Designing a small binder for non-heme chloroperoxidase

How does a small protein grip the exposed edge of a strand? The backbone there offers hydrogen bonds, but water competes for them, and the surrounding surface mixes charged side chains with nonpolar ones. That is the problem at this site on non-heme chloroperoxidase, approached here with an 84-residue minibinder.

The target sequence: MSTLSAVLLAAIPPFLLKTGDNPEGVDGQLFEGIKALIDEDRYAYFEEFLDNFYNVDVFGGTRVSRQVWEASFNVAAAASPYATRVCVDAWLTDFRADLFAIDVPTLVVHGTADRILPFEATAARLPGLVKDVRVVAVDNGPHNIAWTHAAEVNAELLSFLAT

The starting binder: GRIIRVAVYRSDDGKSELILFYRDDGWKIVLRIRDGKIKEAISEKADAPVEVPDGMEDRELSQENIERLRQDPNYKKYSKLFER

Co-folded model of the target and the binder:
Amino acid sequence: MSTLSAVLLAAIPPFLLKTGDNPEGVDGQLFEGIKALIDEDRYAYFEEFLDNFYNVDVFGGTRVSRQVWEASFNVAAAASPYATRVCVDAWLTDFRADLFAIDVPTLVVHGTADRILPFEATAARLPGLVKDVRVVAVDNGPHNIAWTHAAEVNAELLSFLAT
Amino acid sequence: GRIIRVAVYRSDDGKSELILFYRDDGWKIVLRIRDGKIKEAISEKADAPVEVPDGMEDRELSQENIERLRQDPNYKKYSKLFER
């Protein structure tokens, strides 16, 4: 009996980019706009990204403090401008073929209000692509549910890994 | 795989649904919905046991009901995600 399993926490698969054969994806002009903003003012980009990483308009002062947001900003600001820009292309990796090769129990945990990786473009598609998968939808969860919904996420992780 | 059979269980108050999509590849998708929102979706072998909560009505759909269901906007949404 294999002891291997997989966990996808707010993850990119199957394929984030909208194409003719992937209409569920996100319009590519959004990613070109992100690269342009990084080139123009990467600190303005970090502000916008982190506001939507945590959905601070919803969870600021309740599930995420300003100090956590600022700590996240300082980490992002320490990254090189080059690394910041090229990571956008990495988000667009097409995982669809690789998903069919997954043959271990797989847990997927994803926020339904994720503004970075939309639930409908990512996690919601996985039951049709990955066999032996359980997708847990964190209601109204943002992208960083590991922070904002830590108790719920930890409970799901511990339950899955105990099996 | 293509969906070949659908089973729907609904609570008396209509707020909870359990939808089973059986595929021709021997797998099924179990979709748990509360208040119109997906709470959990599982892909597993078709013969795996499914725990149906007490008080949910069992409705296995005939072919005529499946054709009518395919016109339902919610079914169209979910079936597109799960056929491969």

The binder's fourth strand pairs with the target's backbone from Asp132 to Ala137, while its third strand and second helix meet a helical patch around the target's Pro127. Every structure and binding effect described here is a computer prediction, not a measurement. Each round applies substitutions to the running best, which is at first the starting binder.

Round 1. Lys37Phe is predicted to diminish binding sharply. The binder's Lys37, on the fourth strand, forms a salt bridge with the target's Asp139, and with phenylalanine the model cannot place the binder reliably. An uncharged ring is probably a poor neighbor for a carboxylate. The substitution is dropped.

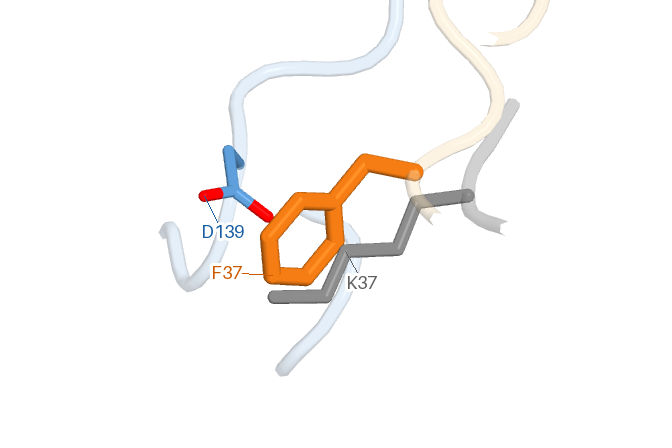
Lys37Phe near the target's Asp139, overlaid on the earlier pose, with the old side chain gray, the new one orange and target residues blue. In every panel, a dashed line is a polar contact in that particular model; the text follows the consensus of the predictions, so the two can differ.

Round 2. Asp25Trp, Ala41His and Leu81Val together rank far worse and are discarded. Beforehand, the binder's loop residue Asp25 pairs with the target's Lys131, Ala41 hydrogen-bonds backbone to backbone with Val135, and Leu81 grazes the target's helical patch. The variant has no trustworthy pose. Histidine might crowd the paired strands, but the blame cannot be assigned to one change.

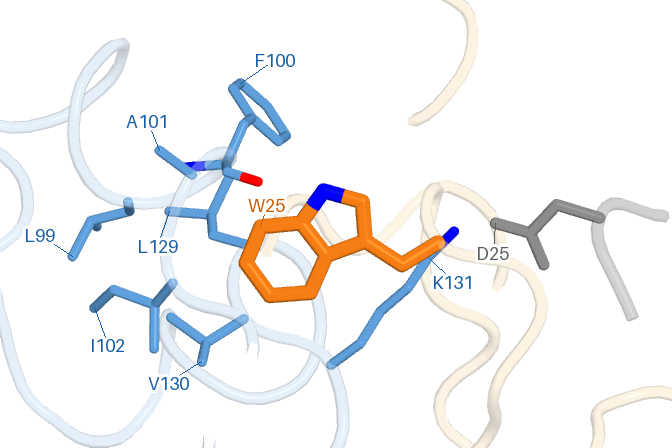
Asp25Trp overlaid on the earlier pose, near target residues including Phe100 and Lys131.

Round 3. Ala7Ser, Ile42Thr and Met56Phe leave predicted affinity essentially level, so none is kept. Binder positions 7 and 56 make no lasting contact with the target in either form. On the fourth strand, Thr42 rests against the target's Arg134 as isoleucine does. Both side chains branch at the beta carbon, a shape that suits strands.

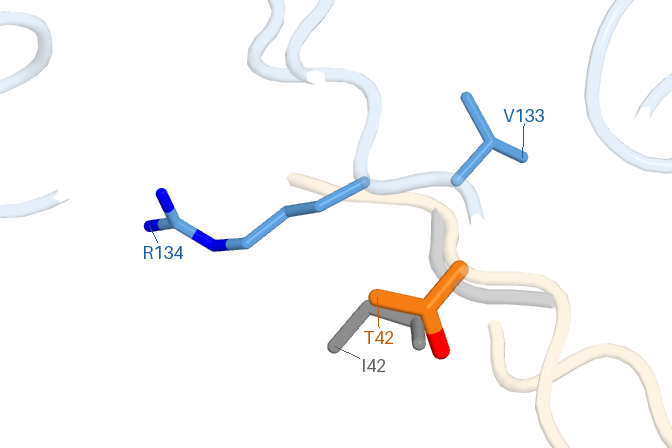
Ile42Thr beside the target's Val133 and Arg134.

Round 4. Ile42Glu is less likely to bind, by the model, and is set aside. Glu42 still leans on the target's Arg134, but the opposite charges form no salt bridge. The binder's Ser43 loses a backbone hydrogen bond to Asp132, and its Trp27 trades Asp132 for Phe100, Gly128 and Val130. Giving up the branched side chain may unsettle the strand.

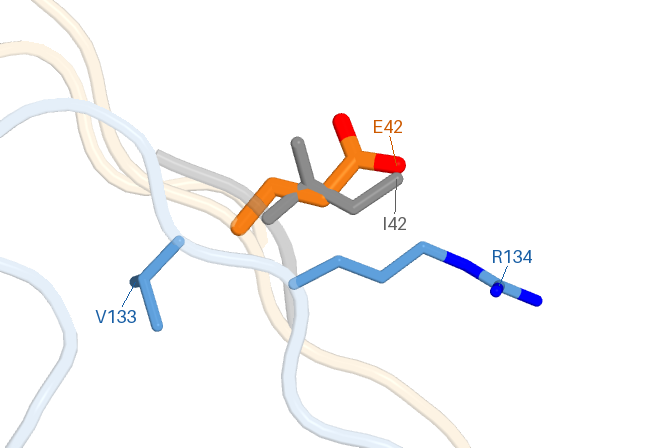
Ile42Glu with the target's Val133 and Arg134.

Round 5. With Ile42Phe, predicted affinity falls steeply, and isoleucine stays. The ring keeps contact with the target's Arg134, yet its binder neighbors suffer: Lys39 loses its backbone bond to Ala137, Glu40 its packing against Arg134, and Ser43 its packing against Pro127. New contacts from the binder's Arg23 and Ala41 do not compensate. The bulk seems to disturb the strand pairing.

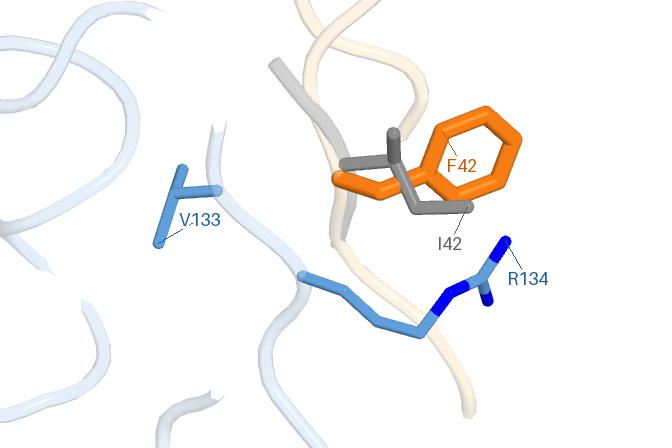
Ile42Phe next to the target's Val133 and Arg134.

Round 6. Ile29Met, Ile42Tyr and Arg84Lys are predicted to be very damaging and go no further. The original binder residues touch the target's Pro127, Arg134 and Leu129, respectively, whereas the variant finds no dependable placement. Another ring at position 42 is a plausible culprit, though this round does not isolate it.

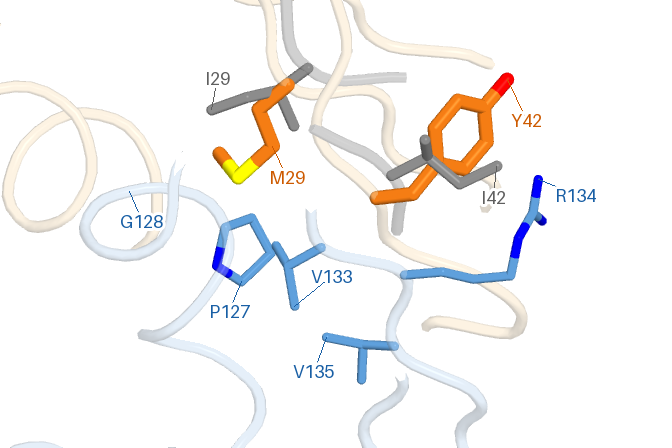
Ile42Tyr and Ile29Met with target residues including Pro127 and Arg134.

Round 7. Met56Leu, Gln71Lys and Arg84Asn are predicted to be tolerated, without a gain that would carry them forward. Binder positions 56 and 71 stay clear of the target. At the chain's end, Arg84 lies against the target's Leu129, which the shorter asparagine only brushes, suggesting that this contact matters little.

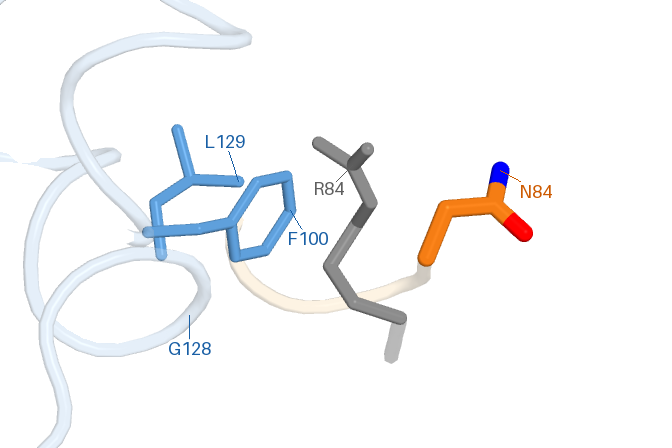
Arg84Asn near the target's Phe100, Gly128 and Leu129.

Round 8. Asp25Leu, Lys39Val and Arg84Ile rank on a par with the running best, which stands. Binder position 25 loses its salt bridge to Lys131, position 39 its bridge to Asp139, and position 84 its contact with Leu129. The binder's Lys77 also parts from Glu120. However, Val39 retains the backbone bond to Ala137, and the binder's Ser43 exchanges its Asp132 bond for bonds to Val130 and Lys131. The lost bridges may be worth little, or the new bonds may offset them.

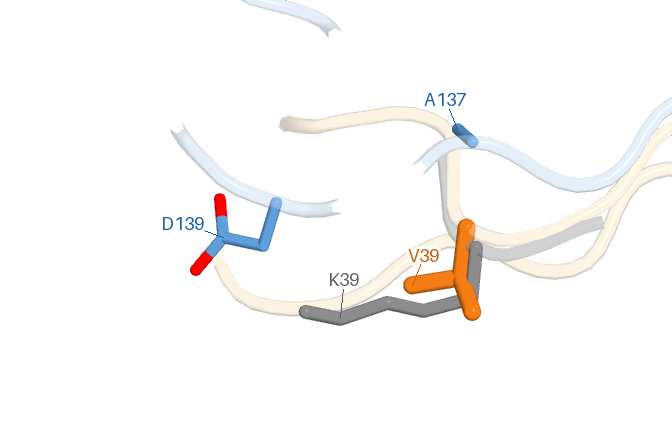
Lys39Val beside the target's Ala137 and Asp139.

Round 9. Ser43Glu ranks much worse and is rejected. The binder's Ser43 nestles against the target's Pro127 and hydrogen-bonds to the backbone of Pro127, Asp132 and Val133. With glutamate, no convincing complex emerges. A longer, negative side chain probably cannot settle so close to backbone carbonyls.

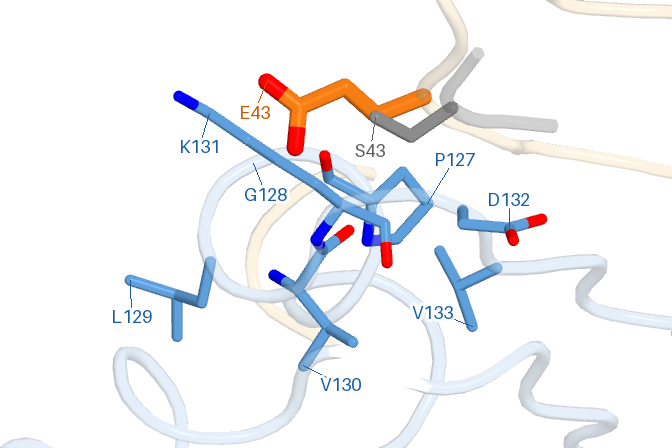
Ser43Glu overlaid on the earlier pose, with target residues Pro127 through Val133.

Round 10. Glu40Ala is predicted to diminish binding greatly, so glutamate remains. The binder's Glu40 both lies along the target's Arg134 and forms a salt bridge with it. Alanine does neither and merely skims Val135, while a new contact between the binder's Tyr78 and Ala124 fails to make up the loss. Charge pairing backed by packing appears valuable here.

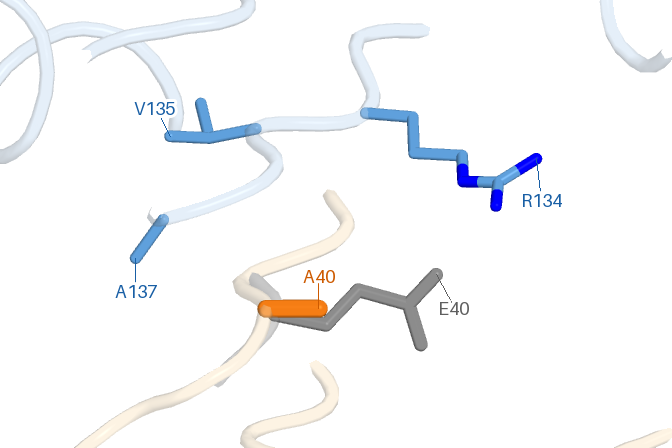
Glu40Ala with the target's Arg134, Val135 and Ala137.

Round 11. Ile33Leu is predicted to boost binding and becomes the running best. Neither side chain at this third-strand position engages the target. The binder's Ser43 gains a bond to the backbone of Lys131 and loses one to Asp132, but a similar shift brought no net gain in round 8. The contacts do not explain the improvement.

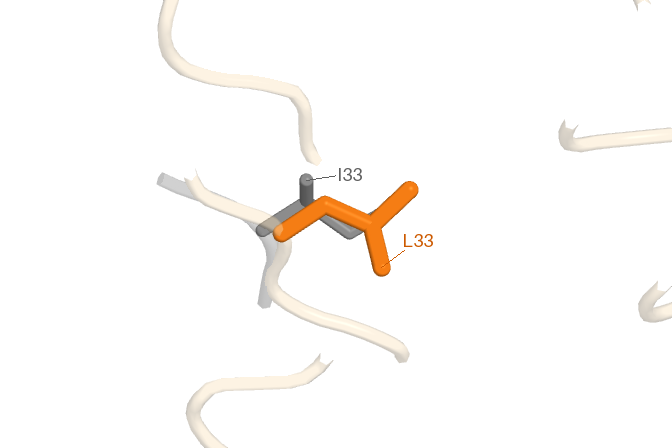
Ile33Leu, with no target residue near enough to draw.

Round 12. Ser43Tyr makes the binder far less likely to bind, by the model, and is not retained. Tyrosine spreads over the target's Pro127, Gly128, Val130 and Lys131 and keeps the backbone pairing with Val133. It forfeits serine's hydrogen bonds to Val130 and Lys131, and the binder's Trp27 leaves Asp132. As with glutamate, a larger residue seems unable to replace a small, well-placed hydroxyl.

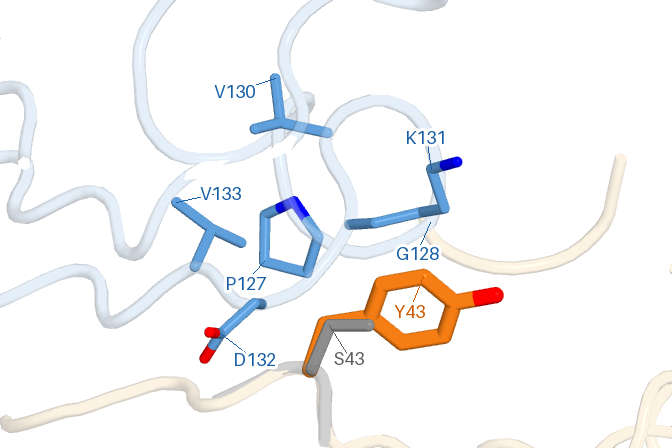
Ser43Tyr among target residues including Pro127, Val130 and Lys131.

Round 13. Predicted affinity falls a long way with Phe82Ile, which is discarded. On the binder's second helix, Phe82 sits against the target's Pro127, a contact isoleucine fails to hold. The binder's Leu81 shifts from Arg125 to Pro127, its Ile38 leaves Phe119, and its Lys77 leaves Glu120. Aromatic faces stack well against proline, so this ring may anchor the helix.

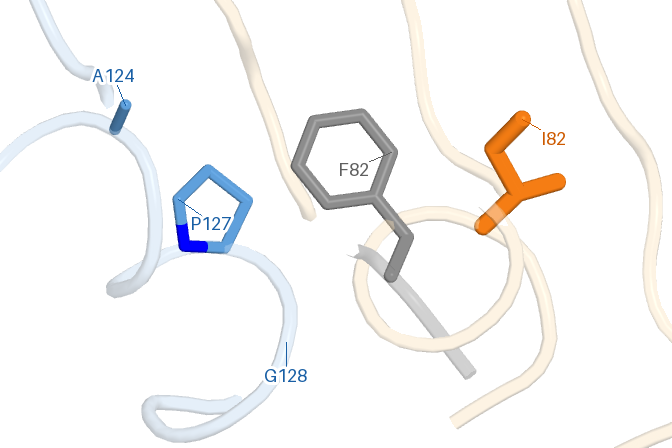
Phe82Ile near the target's Ala124, Pro127 and Gly128.

Round 14. Asp12Lys, Lys37Arg and Asn74Tyr are predicted to be advantageous, and all three join the running best. Going into this round, the binder's Lys37 no longer holds the target's Asp139, and arginine restores that salt bridge, perhaps through its reach and broad charged tip. Binder positions 12 and 74 remain out of contact, and the bridge from Lys77 to Glu120 disappears. Arg37 is the likeliest contributor, but it is not tested alone.

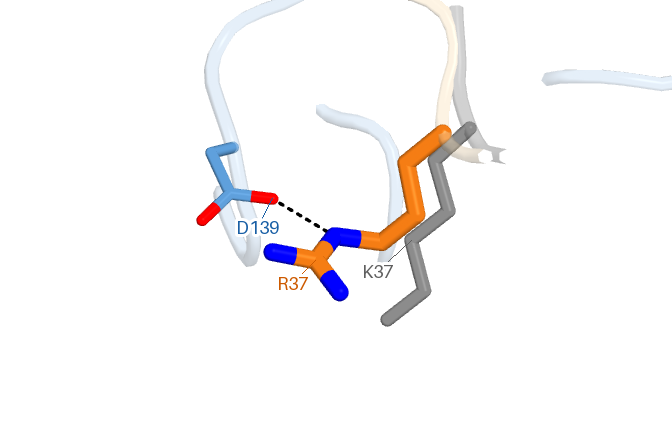
Lys37Arg with the target's Asp139.

Round 15. Phe82Trp ranks worse, and phenylalanine is kept. Tryptophan preserves the contact with the target's Pro127, adds Gly128 and hydrogen-bonds to the backbone of Ala124, but the binder's Glu40 loses its packing against Arg134. The larger ring may gain locally while nudging the strand out of position.

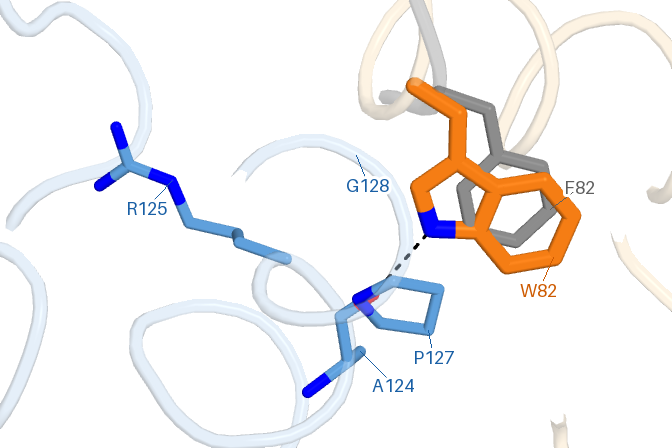
Phe82Trp with the target's Ala124, Arg125, Pro127 and Gly128.

The overall best is the round 14 design, carrying Asp12Lys, Ile33Leu, Lys37Arg and Asn74Tyr. It ranks far better than the start, and the model is confident of its interface.

The final sequence: GRIIRVAVYRSKDGKSELILFYRDDGWKIVLRLRDGRIKEAISEKADAPVEVPDGMEDRELSQENIERLRQDPYYKKYSKLFER

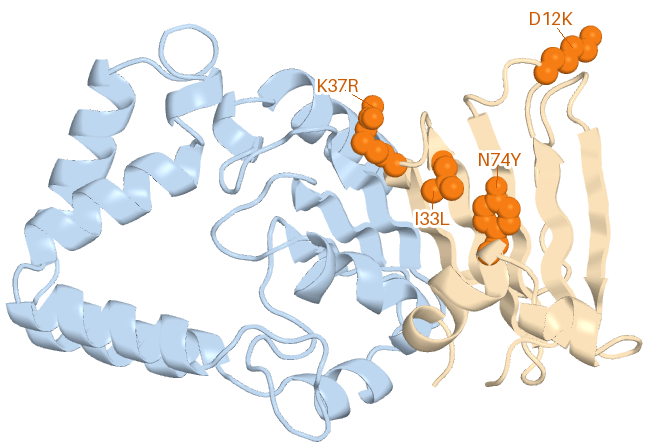
The final complex, with the target pale blue, the binder pale orange and side chains that differ from the start as orange spheres.

For this target, the predictions favor a binder strand whose positions 39, 41 and 43 pair with the backbone of Ala137, Val135 and Val133. Along that strand they favor a positive residue at 37 for Asp139, glutamate at 40 for Arg134, a beta-branched residue at 42 and a small serine at 43. Phenylalanine at 82 best suits the target's Pro127, with the binder's Trp27, Ile29, Ile38 and Leu81 supplying further packing. Leucine is preferred at 33 for reasons that remain unclear, while the charges at 25, 39 and 84 look negotiable. The changes to avoid, by the model, are phenylalanine at 37, losing the glutamate at 40, a ring or glutamate at 42 or 43, and isoleucine or tryptophan at 82.